User: A helical lysine, met by tyrosines and an aspartate from an antibody Fv, stands out in this site on a DUF424 domain-containing protein from Methanosarcinaceae.

The target is: MYLKIYKNGGHVLVAACDKEVLGKALKHGNSVVEINEAFYGEELASEEELQKALEEATTANLFGEKTIKCAIKCGLIDPDSVIVIDCVPHAQAFRV

The starting Fv is: VH: QITLKESGPTLVKPTQTLTLTCTVSGFTESYKNDHWIRQPPGKALEWLGVIDRQGDTDYNAAFMSRLTITKDNSKNQVVLTMNNMDPVDTATYYCARSLDAWPVLWYWGQGTLVTVSS VL: DIQMTQSPSSLSASVGDRVTITCKASQDIDDELAWYQQKPGKAPKLLIYDASYRRTGVPDRFSGSGYGTDFTFTISSLQPEDIATYFCQQGYSYPLTFGQGTKLEIK

Predicted structure:
Amino acid sequence: MYLKIYKNGGHVLVAACDKEVLGKALKHGNSVVEINEAFYGEELASEEELQKALEEATTANLFGEKTIKCAIKCGLIDPDSVIVIDCVPHAQAFRV
Amino acid sequence: QITLKESGPTLVKPTQTLTLTCTVSGFTESYKNDHWIRQPPGKALEWLGVIDRQGDTDYNAAFMSRLTITKDNSKNQVVLTMNNMDPVDTATYYCARSLDAWPVLWYWGQGTLVTVSS
Amino acid sequence: DIQMTQSPSSLSASVGDRVTITCKASQDIDDELAWYQQKPGKAPKLLIYDASYRRTGVPDRFSGSGYGTDFTFTISSLQPEDIATYFCQQGYSYPLTFGQGTKLEIK
């Protein structure tokens, strides 16, 4: 999975996606969502590294089946909140 | 919150066709699969089949000759049709929901008892 | 089809006891096993998924373990509200299949 962590003040944003999703342009209604390296990073991370990052996250932006399963397992994402964008599962989270 | 509610007849005569409707309420309909499961009185659960968002189905081979699952996305309804009912088909029928490609049944309806009797 | 064999079929224990229920798959299912609690007249309720992960909101006295064919469900300290039937479900392949259940009673 690709993983990038953004820290600003007390906020920790985790951006993560499955390996095969990076670089795709996903149709969402009349819009396009681009899964770009600038936001999701260029460095591959293990499932353990992602889990550790998600434990610290105050917000998360996640694409892909494996990434989302990891987030559900660590309690960040409710299964009901998962949507699909152009055949790719997506979830966002906000934690206090 | 997702809620699931089964509705339809509670009494069916042998040889008749059963039609049950599962009404799903919630904010997110994407990336979810809907399942039908039954439980005969005092017995184990039996999985009947599943339908995804696109309407693709997979059925338990033991029932597939008389079983159809359909979906009406405009009404948030999943419909079970089962032909040629027999008294052995007496059971509580549940709808349940999982994520796509991960058949963990996170959400269940309350179930509806269907009795098949003359 | 993958058969799920659960034991024991029934169990009687005292409040505070450690309870263990086992489930054996007829073939390797990796960790793709869920545990459900069902109280009389109610729908099943998911407790454990992927063999060992608790659903959010499930008390930590409930746990699961296993991989492959042999799986264990444990209640570390039995409470009065834990009276129910418990069963496993494999999610490895369709058709989904369930254990026959373990009826848990308080002595």

How do they fit together?

Model: That lysine is K73. Target residues have no prefix, H: and L: mark the binder's heavy and light chains, and numbering is sequential along each chain. Every structure and outcome here is computed, and none is confirmed by experiment.

L:Y49, L:D50 and L:Y53 gather around K73. CDR-H3 covers K69, I72 and D78 through D80, while CDR-H1 reaches V82, V84 and P89. Each trial is compared with the reference, the best design so far.

User: Rate H:W106->F as positive, negative or null for affinity.

Model: Negative, the prediction says. This CDR-H3 tryptophan rests against I72 and P79, and with phenylalanine no reliable binding arrangement emerges. The smaller ring may cover that nonpolar patch too poorly.

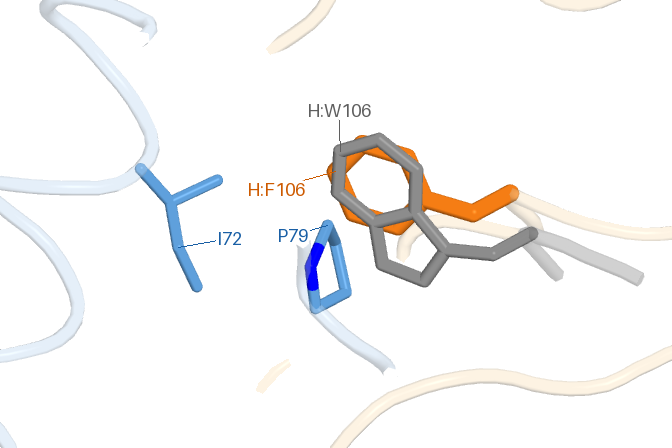
H:W106->F beside I72 and P79, with the old side chain gray, the new one orange and target residues blue. Throughout, dashed lines are the polar contacts of just the one model drawn; only those that persist from model to model count as bonds in the text.

User: Would H:G55->D bind more weakly than the reference, or more strongly?

Model: Probably neither; predicted binding is roughly equal. Neither residue at this CDR-H2 position keeps in touch with the target, which may be why the added charge is tolerated.

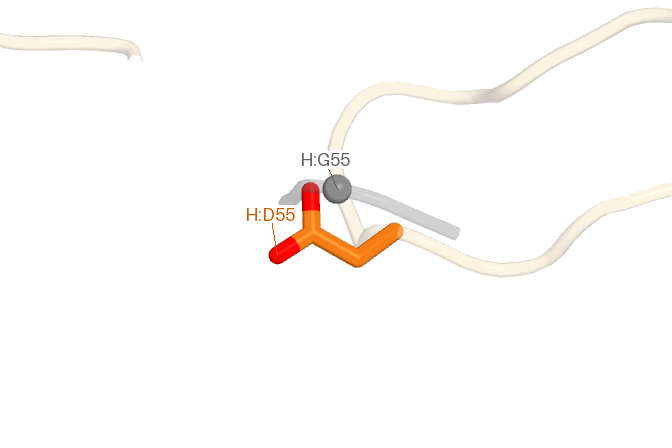
H:G55->D, with no target residue near enough to show.

User: Should I expect H:W102->R to boost binding?

Model: No, expect a steep decline. The CDR-H3 tryptophan lies against K69 and I72, whereas the arginine variant cannot be placed with confidence. Trading a broad ring for a positive charge plausibly suits this lysine-bearing helix badly.

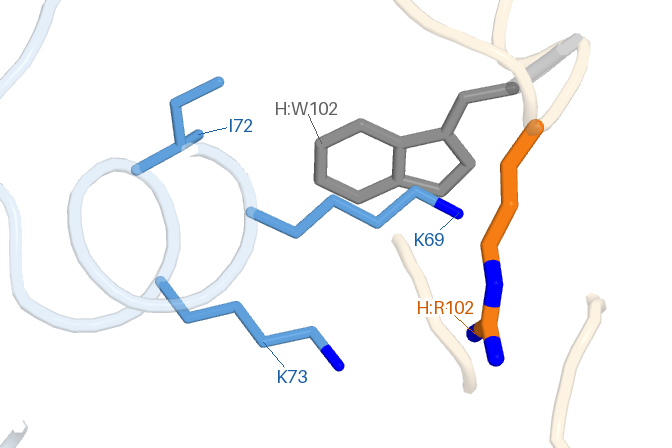
H:W102->R laid onto the earlier design's pose, with K69, I72 and K73.

User: Does binding get worse or better with H:T28->S?

Model: Most likely neither, as modelled. Neither side chain makes a lasting target contact from this CDR-H1 position, so threonine's methyl group seems dispensable.

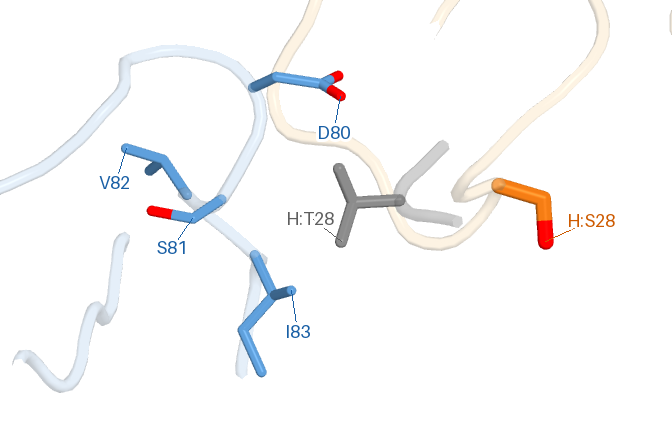
H:T28->S near D80, S81, V82 and I83.

User: Is H:L99->V positive, negative or null for affinity?

Model: Strongly negative, by prediction. Leucine in CDR-H3 presses on P79, and valine leaves the complex uncertain. Being shorter and branched nearer the backbone, it may fail to reach the proline ring.

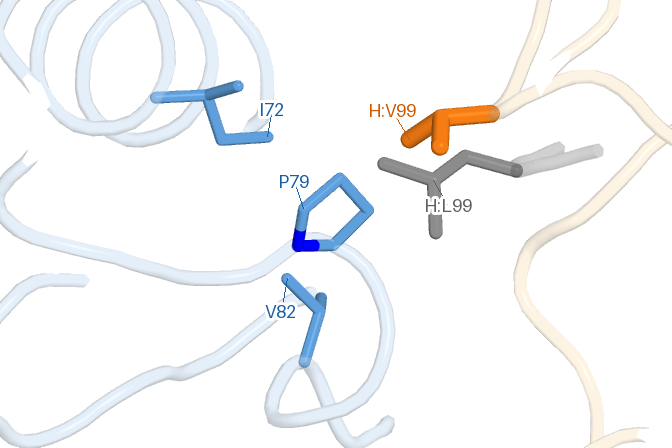
H:L99->V with I72, P79 and V82.

User: Would H:T28->N make binding weaker or stronger?

Model: It is computed to be about equal. Asparagine grazes V82 and I83 where threonine has no persistent contact, apparently too lightly to matter. The starting design remains the reference.

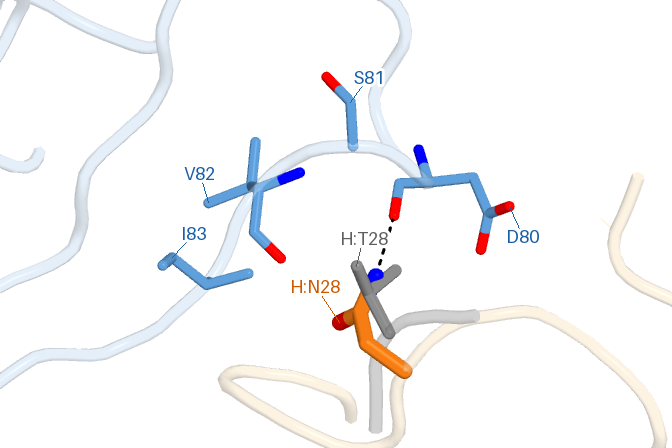
H:T28->N near D80, S81, V82 and I83.

User: Should I expect a boost from H:L99->I + H:A101->K?

Model: No, expect a large drop. In the reference, H:L99 sits on P79 and H:A101 brushes E65 and K69; the variant has no dependable placement. Isoleucine's branching or lysine's bulk and charge could disturb CDR-H3, but this trial cannot separate them.

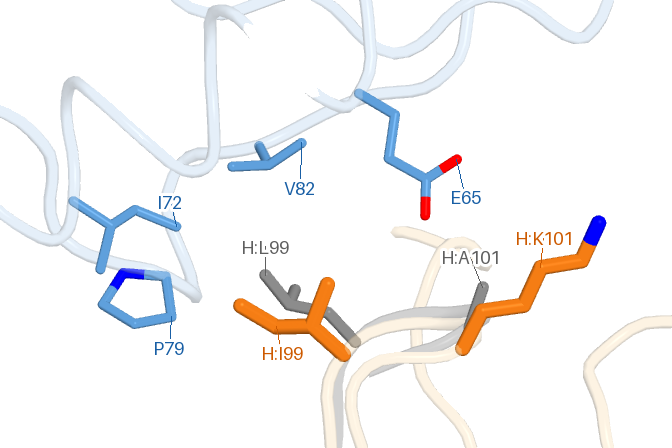
H:L99->I + H:A101->K with E65, I72, P79 and V82.

User: Can you tell me whether H:D100->P makes binding worse or better?

Model: Better, according to the prediction, and it becomes the reference. Both residues only skim E65, so direct contact explains little. Elsewhere, H:Y31 gains a backbone-to-backbone hydrogen bond with V82, while H:K32 loses its bond to the V82 backbone and its packing against D80. Proline may stiffen CDR-H3 usefully, or removing an acid near E65 may ease repulsion.

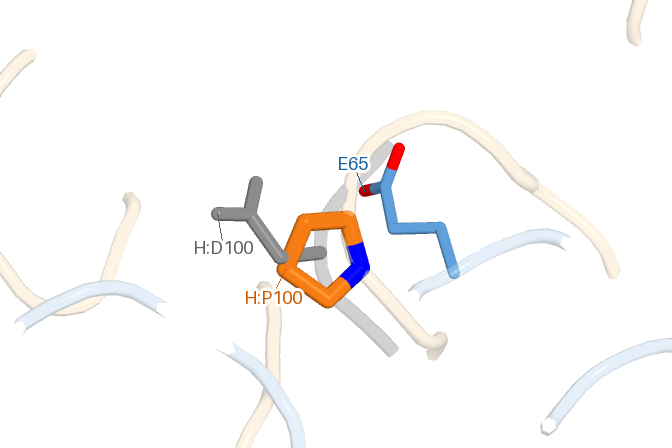
H:D100->P beside E65.

User: How does H:P100->R rate for affinity?

Model: Sharply negative, as computed, so proline stays. Its light touch on E65 gives way to an unsettled complex. Arginine could in principle pair with that glutamate, so the result suggests that loop shape matters more here than charge.

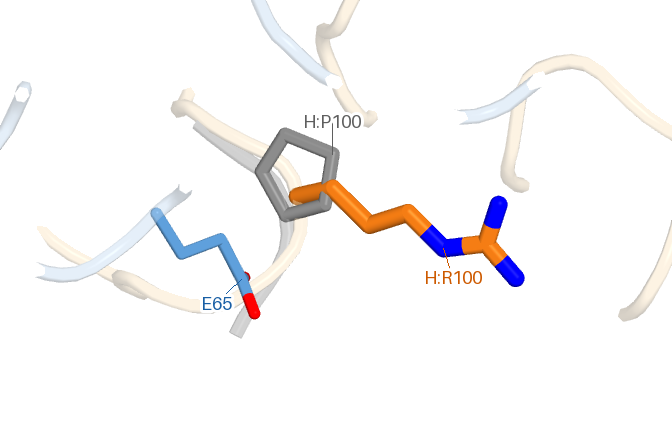
H:P100->R beside E65.

User: Would the H:R53->L variant bind more weakly or more strongly?

Model: More strongly, in the prediction, and the replacement is carried forward. The CDR-H2 arginine leans on V84, while leucine only just reaches it, so the contacts do not explain the gain. An uncharged side chain may simply be a better neighbour for valine.

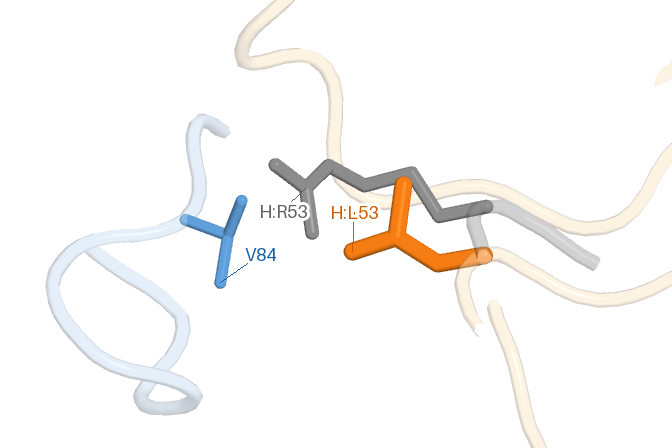
H:R53->L beside V84.

User: Should H:F27->L + H:Y31->F boost binding?

Model: No, expect a severe decline. In CDR-H1, H:F27 lightly touches D80 and I83. H:Y31 nestles among E65, V82, V84 and P89, hydrogen bonding to E65 and the V82 backbone. The variant finds no convincing fit. Losing the tyrosine hydroxyl is a plausible cause, but losing the ring at H:F27 could also contribute.

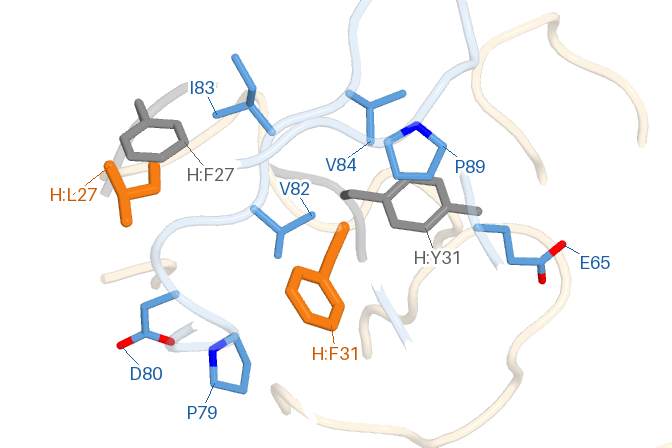
H:F27->L + H:Y31->F with E65, P79, D80, V82, I83, V84 and P89.

User: Is binding worse or better with H:E29->K?

Model: Worse, as modelled. This CDR-H1 glutamate hydrogen bonds to the target's histidine H28 and pairs backbones with V84. Lysine keeps neither bond and merely brushes I83 and V84, suggesting that the charge reversal unsettles the loop along that strand.

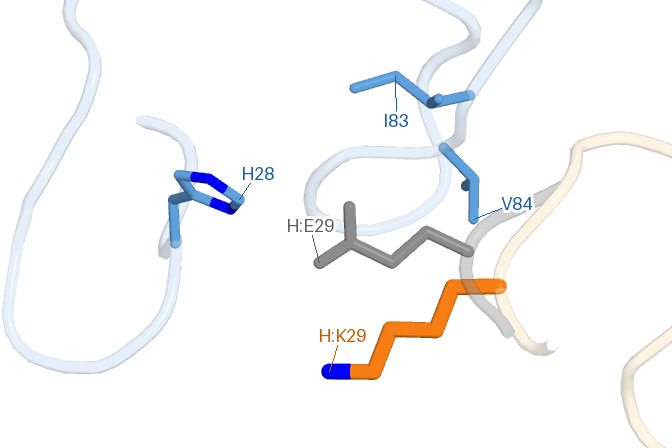
H:E29->K with target residues H28, I83 and V84.

User: Rate L:Y53->D + L:T56->Q for affinity.

Model: Negative, by prediction. Within CDR-L2, aspartate forms a salt bridge to K73 in place of tyrosine's packing, and glutamine settles against G75, which threonine hardly reaches. An exposed salt bridge may not repay the lost aromatic surface, though neither replacement is tested alone.

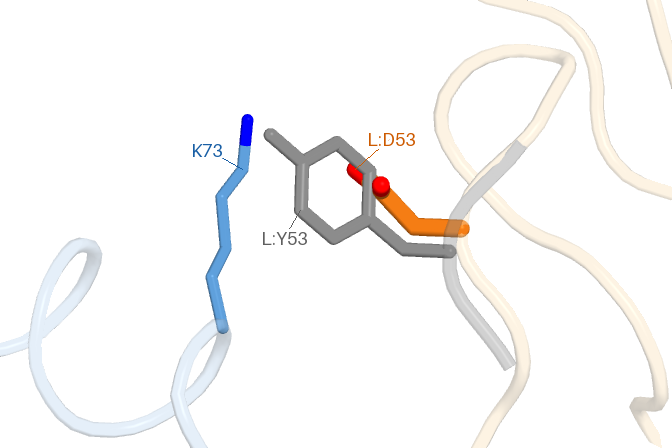
L:Y53->D beside K73.

User: Would H:Y107->D weaken binding or strengthen it?

Model: Weaker binding is expected. The CDR-H3 tyrosine hydrogen bonds to D78 and the D80 backbone, and lies against D80. Aspartate instead puts a negative charge near D80, probably causing repulsion, and the framework residue H:I2 loses its backbone hydrogen bond to D80.

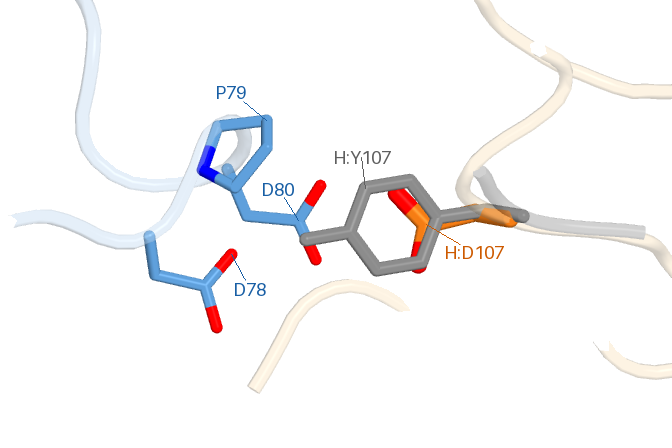
H:Y107->D with D78, P79 and D80.

User: Should I expect H:E29->D + H:A101->G to boost binding?

Model: Yes, a boost is predicted, and both enter the reference. Aspartate gives up the bond to target H28 but keeps the V84 backbone pairing and fits against I83. Glycine drops alanine's faint contact with E65. Meanwhile H:Y107 gains packing against P79 and loses its bond to D78. The smaller residues may let the loops seat better, but neither can take the credit alone.

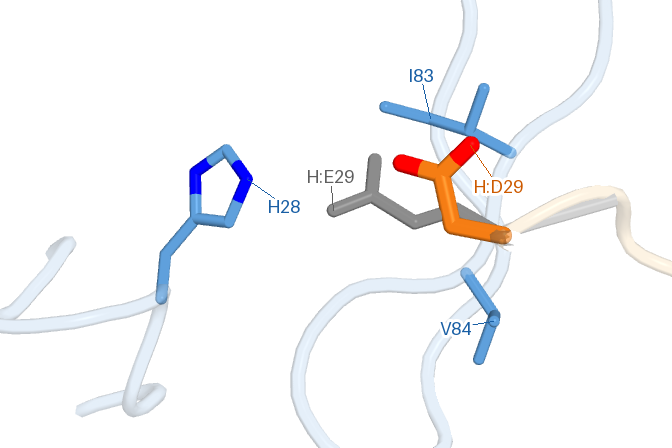
H:E29->D with target residues H28, I83 and V84.

User: Does L:Y53->W make binding worse or better?

Model: Most likely neither, as computed, so tyrosine stays. Both rings lie against K73, and the larger one appears to add nothing.

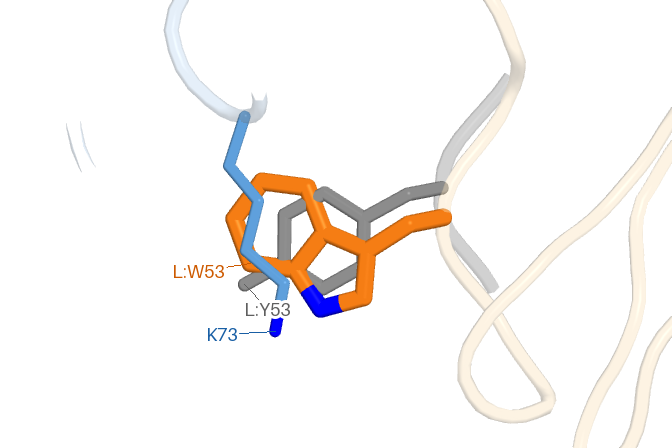
L:Y53->W beside K73.

User: Which design is best overall?

Model: The one carrying H:E29->D + H:R53->L + H:D100->P + H:A101->G. Its predicted binding is far better than the starting design's, with moderate confidence in the modelled interface.

Its sequence is: VH: QITLKESGPTLVKPTQTLTLTCTVSGFTDSYKNDHWIRQPPGKALEWLGVIDLQGDTDYNAAFMSRLTITKDNSKNQVVLTMNNMDPVDTATYYCARSLPGWPVLWYWGQGTLVTVSS VL: DIQMTQSPSSLSASVGDRVTITCKASQDIDDELAWYQQKPGKAPKLLIYDASYRRTGVPDRFSGSGYGTDFTFTISSLQPEDIATYFCQQGYSYPLTFGQGTKLEIK

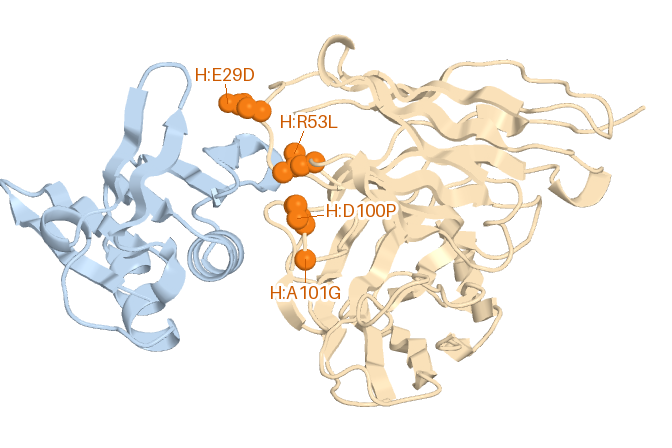
The whole final complex, with the target pale blue, the binder pale orange and side chains that differ from the start as orange spheres.

User: What does this target want from a binder?

Model: The predictions favor large nonpolar side chains over its helices: H:W102 against K69, I72 and K73, H:W106 across I72 and P79, and H:L99 on P79, with H:Y107 spanning P79 and D80. Around K73, they favor keeping L:Y49, an aromatic ring at L:Y53, and the acid L:D50, which bridges to K69 and K73.

Along V82 to V84, the favored design pairs backbones through H:D29 and H:Y31, with that tyrosine also bonding to E65 and the hydrophobic H:F27 and H:L53 resting on I83 and V84. Proline is preferred at H:P100, and H:G101 does well together with H:D29.

The predictions argue against shrinking H:L99 or H:W106, putting positive charges at heavy-chain positions 29, 100 or 102, and facing D80 with an acid.